# Tuning a nanobody against the FAD-binding domain of a ferric siderophore reductase

The surface to be covered is a patch of beta strands and adjoining loops, where hydrophobic side chains lie beside charged ones. It belongs to the FAD-binding FR-type domain of the ferric siderophore reductase from Shewanella frigidimarina, and the binder is a nanobody (VHH).

Target sequence: SPTRLTYISDIIEISPYLRRLVLSGEQLANFPADQQGAYVKVLIPQPGETTVNMTLTGPNAAIKRSYTIREFDPVRGQLSLDFVINKHTGPATDWAKLANVGDTVAIAGPGPLKMNRFD

Starting nanobody: QVQLQESGGGLVQPGGSLRLSCAASGFTFSEYLMYWVRQAPEKGLEWVSTIEAKSLSPYYADSVKGRFTVSRDNAKNTLYLQMNSLKPEDAAQYYCAKAEPGSTVRNLPYRGQGTQVTVSS

Computed backbone of the complex, before any changes:
Amino acid sequence: SPTRLTYISDIIEISPYLRRLVLSGEQLANFPADQQGAYVKVLIPQPGETTVNMTLTGPNAAIKRSYTIREFDPVRGQLSLDFVINKHTGPATDWAKLANVGDTVAIAGPGPLKMNRFD
Amino acid sequence: QVQLQESGGGLVQPGGSLRLSCAASGFTFSEYLMYWVRQAPEKGLEWVSTIEAKSLSPYYADSVKGRFTVSRDNAKNTLYLQMNSLKPEDAAQYYCAKAEPGSTVRNLPYRGQGTQVTVSS
């Protein structure tokens, strides 16, 4: 899956425990439409590092966490992802608490649709 | 000019119900996420509920889940809060507020004058 470099163009506090990051940038121009329910991997720097290793695998790869695509606006080229902010800590939660408008965010995906077997 | 006007507050006994309304004008209501917040005497603003503009997905504070229902009518530019099983701790001034890029539940520049909810036996 392609890795896209984006930036946070807006942060919306849905509730004290749920933060919506709106991602923008020219690399979202070819992001596929109609991906509600699919996910992206958000790439987070390893502890103690200030940059993200864009390699998706390997011992120095960034920490990757899956987030469901809340919405993609193809007219504005904006991707919305919701981050749970709670008392539990973790690399993604800690990163999302400190995120600011203008911050760069690397993402991979979208991932494949989760399909029930049929019918 | 953004204008928000809350109504429907009043005095109710514990266990009672009230339905709050918020009339909105001066902006395209159907495009904005809306909040309900409340403030009791000598306390800060407390987030109560959020409702999304298009999906209508509701979100609630734990203290009100199962008792309150937020809704909106985008054709009438009106936000609602149905409050059931009211408790003394729900007594507060209730405000509706408009979300804005960069807004938080603690930084709500576009909110109404509020409507008072009093719960007493």

Every structure and binding outcome here is a prediction, with no affinity measurement behind it. Numbering runs sequentially along each chain, without an antibody scheme. A script chooses the mutations and applies them to the running best, initially the starting nanobody.

## Design 1: S55T, L56G and R106G

Binder S55 and L56 sit in CDR2, and R106 in CDR3. The starting nanobody has no reliable placement on the target, so their contacts are unknown.

The mutations are predicted to impair binding, though with some doubt. The placement stays uncertain, leaving no contacts to explain the result, and the starting nanobody remains the running best.

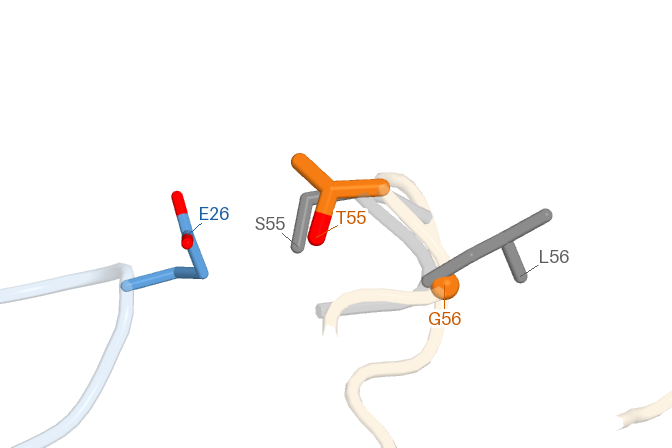
S55T and L56G near target E26, with the old binder laid onto the new pose, old side chains in gray, new ones in orange and the target in blue. Dashes in these pictures mark polar contacts in a single prediction; a bond that most other predictions lack is treated as absent in the text.

## Design 2: Y35R, P101H and V105H

Arginine replaces a CDR1 tyrosine, and histidines replace a proline and a valine in CDR3. Again, the old residues have no assignable partners.

Predicted binding improves greatly, making this the running best. In the now defined pose, binder R35 hydrogen bonds to the backbone of target E13, and H101 rests against target V101. Binder H105 lies against target E13 and P16, hydrogen bonding to E13 through both backbone and side chain. Anchoring around E13 may settle the pose, but no single mutation can take the credit.

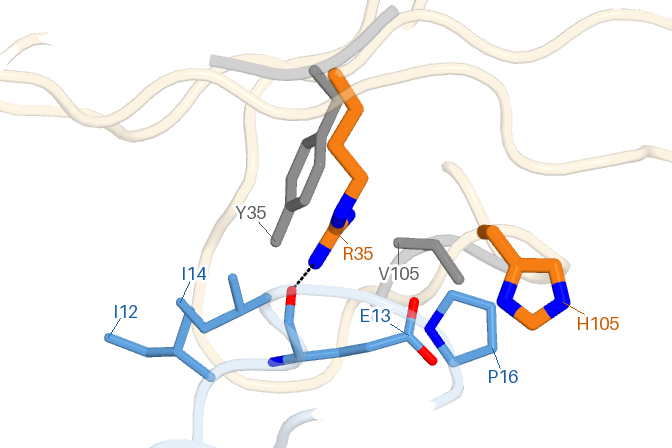
V105H and Y35R with target I12, E13, I14 and P16.

## Design 3: R35Y, T104N and H105V

All three old residues meet target E13: R35 bonds to its backbone, CDR3 T104 leans on it, and H105 bonds to it while also covering target P16.

This combination is predicted to impair binding severely and is dropped. The nanobody no longer docks convincingly. Restoring the starting residues at 35 and 105 plausibly undoes the anchoring, although T104N may contribute.

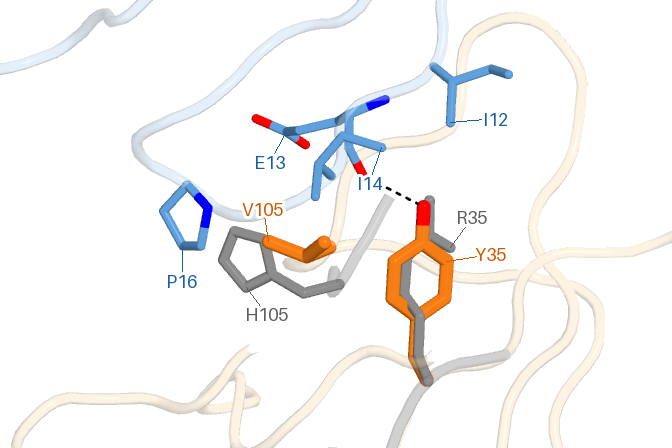
H105V and R35Y beside target I12, E13, I14 and P16.

## Design 4: R35Y, S55Q and H105F

Binder R35 and H105, both hydrogen bonded to target E13, change again. With them goes S55, which only grazes target R70.

The set is predicted to improve binding and becomes the running best. Binder Y35 keeps the bond to the target E13 backbone, so that contact does not require arginine. Q55 hydrogen bonds to target R70, and F105 spreads across target E13, S15 and P16. Glutamine's longer reach and an aromatic face against proline are both plausible gains, though this design cannot separate them.

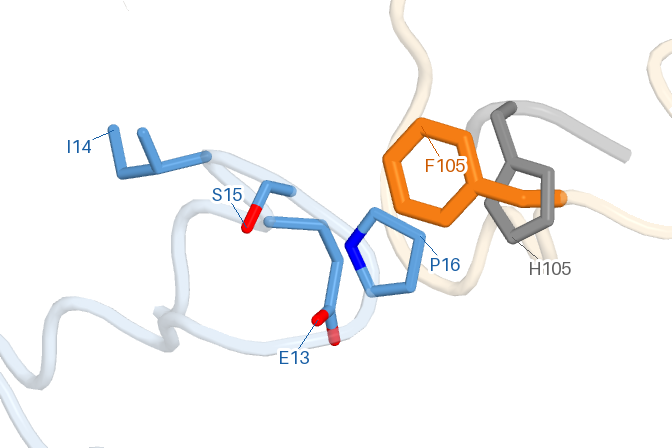
H105F with target E13, I14, S15 and P16.

## Design 5: L33I, E52Y and S103H

In CDR1, L33 contacts target I14. In CDR2, E52 forms salt bridges with target R20 and R70, while CDR3 S103 just brushes target E13.

The prediction is strongly impaired binding, so design 4 stays. No dependable pose remains. Removing a carboxylate from between the arginines is a likely cause, but the other mutations could also matter.

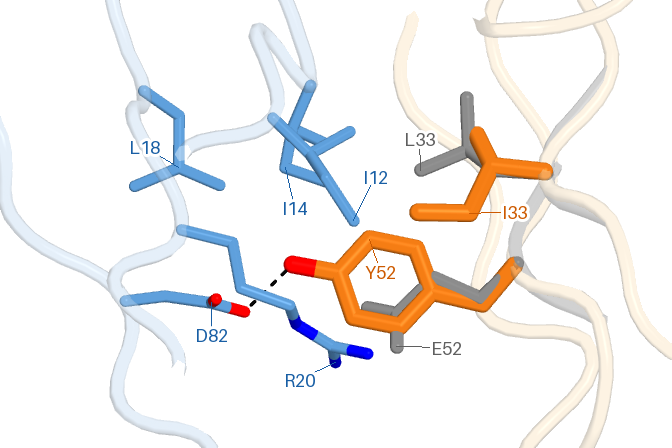
E52Y and L33I with target I12, I14, L18, R20 and D82, the old binder overlaid on the new pose.

## Design 6: E52D, Y59V and F105L

Each side chain gets smaller. Beforehand, E52 pairs with the target arginines, CDR2 Y59 covers target I14 and L18, and F105 covers target E13, S15 and P16.

Together these mutations greatly impair predicted binding, and none is kept. The binder's position becomes unclear. Aspartate retains the charge but may fall short of the arginines, and losing the aromatic rings probably weakens the packing.

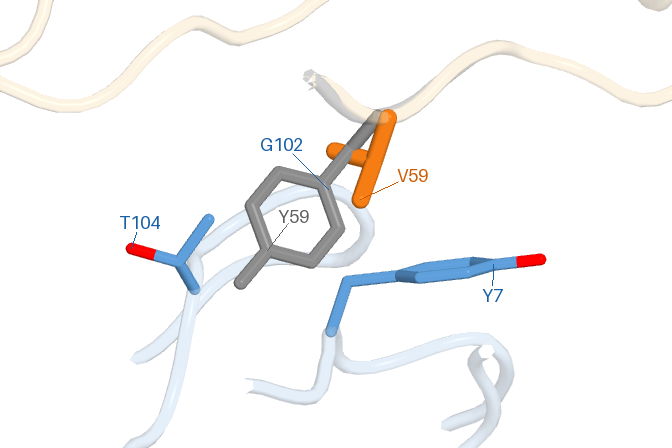
Y59V with target Y7, G102 and T104, the old binder overlaid on the new pose.

## Design 7: F105I

Only the binder's ring over target E13, S15 and P16 changes, becoming a branched aliphatic side chain.

Isoleucine is predicted to impair binding, so phenylalanine stays. I105 touches the same residues and adds a backbone hydrogen bond to target E13, while binder D62 gains a salt bridge with target K87. However, binder L33 loses contact with target I14. The ring may seat the nanobody in a way that the added polar contacts cannot make up for.

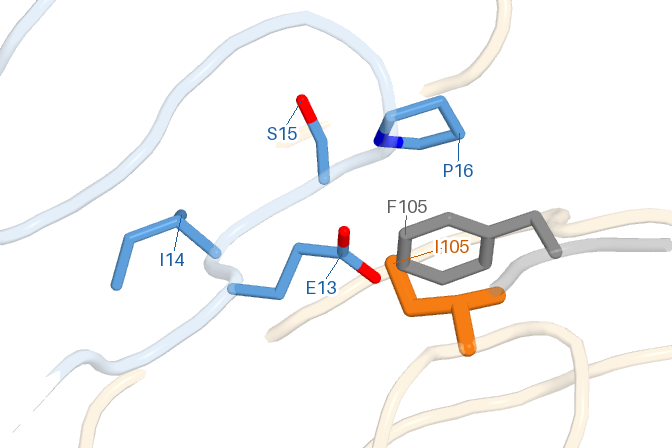
F105I against target E13, I14, S15 and P16.

## Design 8: Q55T, H101P and F105V

In the running best, Q55 bonds to target R70, H101 skims target D10 and I11, and F105 lies over target E13, S15 and P16.

Modelled binding is heavily impaired, and the design is set aside. T55 still bonds to target R70, and P101 lightly touches target D10. V105 makes a backbone hydrogen bond to target E13 but packs only against S15 and P16. Binder T50 loses its packing with target I14, and binder K54 approaches target R76. Poorer packing and repulsion between those positive charges could both contribute.

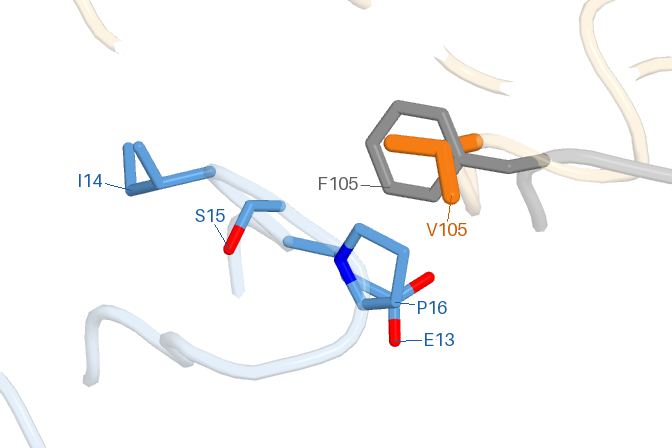
F105V with target E13 through P16, the old binder superimposed on the new pose.

## Design 9: S103L

A small CDR3 serine, in marginal contact with target E13, becomes a larger hydrophobic residue.

The prediction is that this probably impairs binding, and serine is retained. L103 finds no lasting partner, and binder L33 loses target I14. The extra bulk seems to bury nothing useful and may shift the fit.

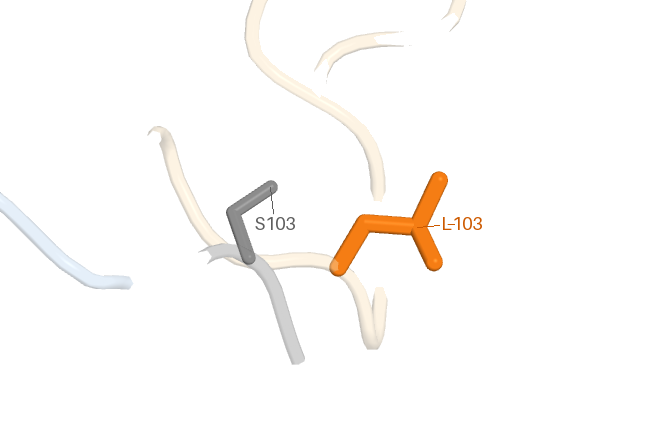
S103L, with no target residue near enough to be drawn.

## Design 10: Q55G, H101P and F105V

This removes the glutamine that bonds to target R70, the histidine near target D10 and I11, and the ring over target E13, S15 and P16.

Binding is predicted to be far weaker, leaving design 4 in place. Unlike design 8, which differs only in having threonine at 55, this one yields no trustworthy pose. That suggests a hydrogen-bonding side chain at 55 can help hold the orientation, though glycine's flexibility may also matter.

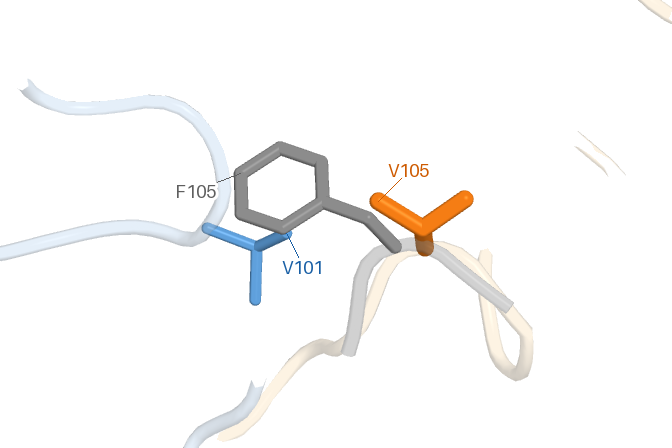
F105V with target V101, the old binder superimposed on the new pose.

## Design 11: F105V

Here valine alone replaces the phenylalanine covering target E13, S15 and P16.

The mutation is predicted to impair binding and is not carried forward. V105 keeps those partners and bonds to target E13 through its backbone. Binder H101 gains contact with target V101, but K54 nears the like-charged target R76, and L33 loses target I14. As with isoleucine, a beta-branched side chain appears to seat the interface less well than the ring.

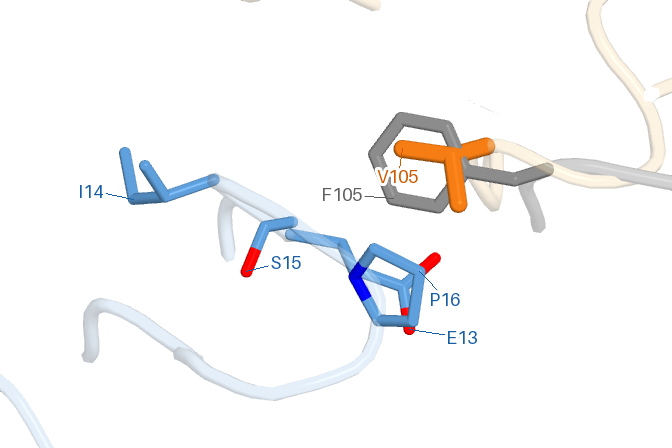
F105V beside target E13, I14, S15 and P16, with the old binder laid onto the new pose.

## Design 12: H101Y

Binder H101, at the fringe of target D10 and I11, becomes a larger aromatic residue.

Predicted binding is essentially unchanged, and design 4 remains the running best. Y101 rests on target V101 and Q55 gains a hydrogen bond to target E71, while binder K54 comes close to target R76. These effects may cancel, or contacts at this edge may simply count for little.

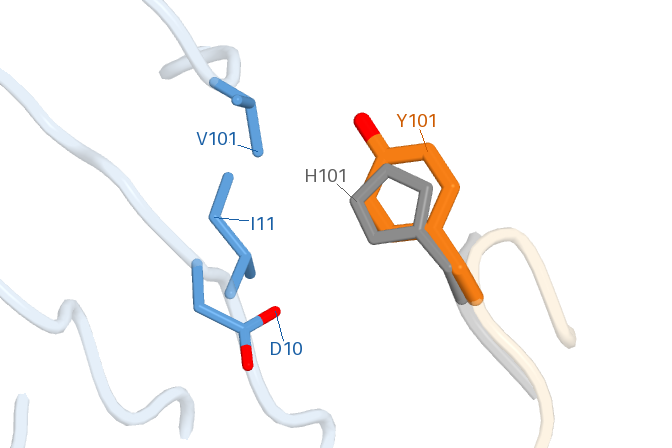
H101Y with target D10, I11 and V101.

## Design 13: H101P, S103V and F105V

Within CDR3, H101 lightly meets target D10 and I11, S103 grazes target E13, and F105 covers target E13, S15 and P16.

A large impairment of binding is predicted, so the mutations are discarded. There is no reliable pose to interpret. F105V is unfavorable alone, but the greater loss here suggests that the other changes add to it, perhaps by constraining the loop.

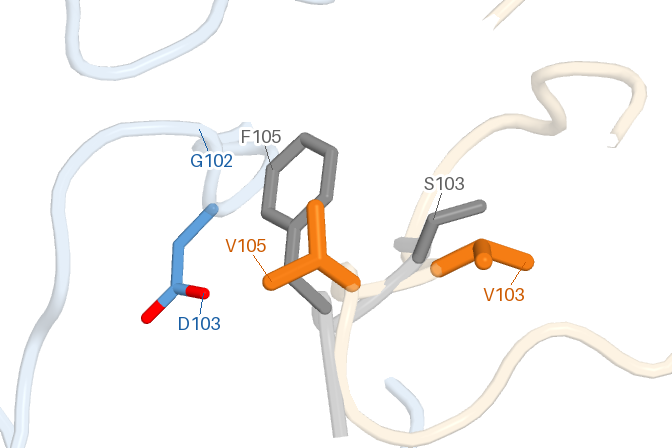
F105V and S103V with target G102 and D103, the old binder overlaid on the new pose.

## Design 14: H101P

Proline now replaces histidine by itself, at the position that skims target D10 and I11.

This is predicted to improve binding slightly and becomes the running best. P101 has no persistent target contact, so contacts do not explain the gain. Proline may favor a useful CDR3 shape when F105 is present.

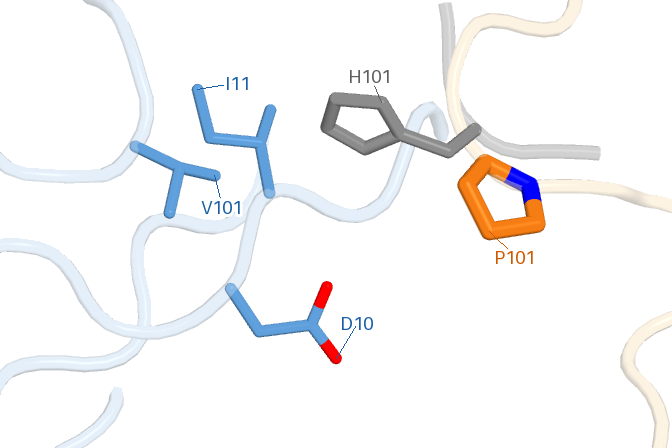
H101P with target D10, I11 and V101.

## The resulting nanobody

Design 14 is the overall best: QVQLQESGGGLVQPGGSLRLSCAASGFTFSEYLMYWVRQAPEKGLEWVSTIEAKQLSPYYADSVKGRFTVSRDNAKNTLYLQMNSLKPEDAAQYYCAKAEPGSTFRNLPYRGQGTQVTVSS

Its predicted binding is far better than that of the starting nanobody, and its interface is modelled with confidence. Because positions 35 and 101 have returned to their original residues, the only net mutations are S55Q and V105F.

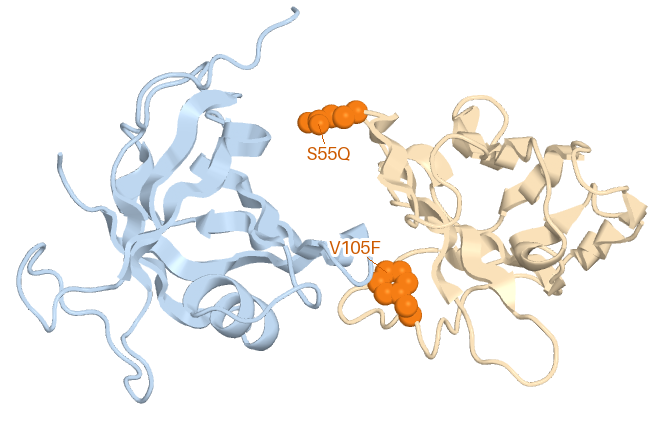
The whole final complex, with the target pale blue, the binder pale orange and side chains that differ from the start as orange spheres.

## What this target wants from a binder

The predictions favor close packing along target E13 to L18. Phenylalanine at binder 105 has the clearest support, outperforming both isoleucine and valine in single mutations. Around it, binder L33, T50 and Y59 gather on target I14, Y59 also reaches target L18, and framework W47 covers target S15, P16 and Y17. Binder Y35 and T50 hydrogen bond to the target backbone at E13 and I14, respectively.

Beside that stretch, the models favor acidic and polar partners for the target's arginines. Binder E52 bridges target R20 and R70, Y59 bonds to R20, S57 to R70, and Q55 to R70 and E71. The case for these residues rests on modelled contacts and, for some, combined mutations, so it is less direct.

The predictions argue against beta-branched residues at binder 105, combinations that alter E52 along with nearby packing residues and, more tentatively, leucine at 103. At binder 101, extra contact brings no clear benefit, and proline is slightly preferred over histidine.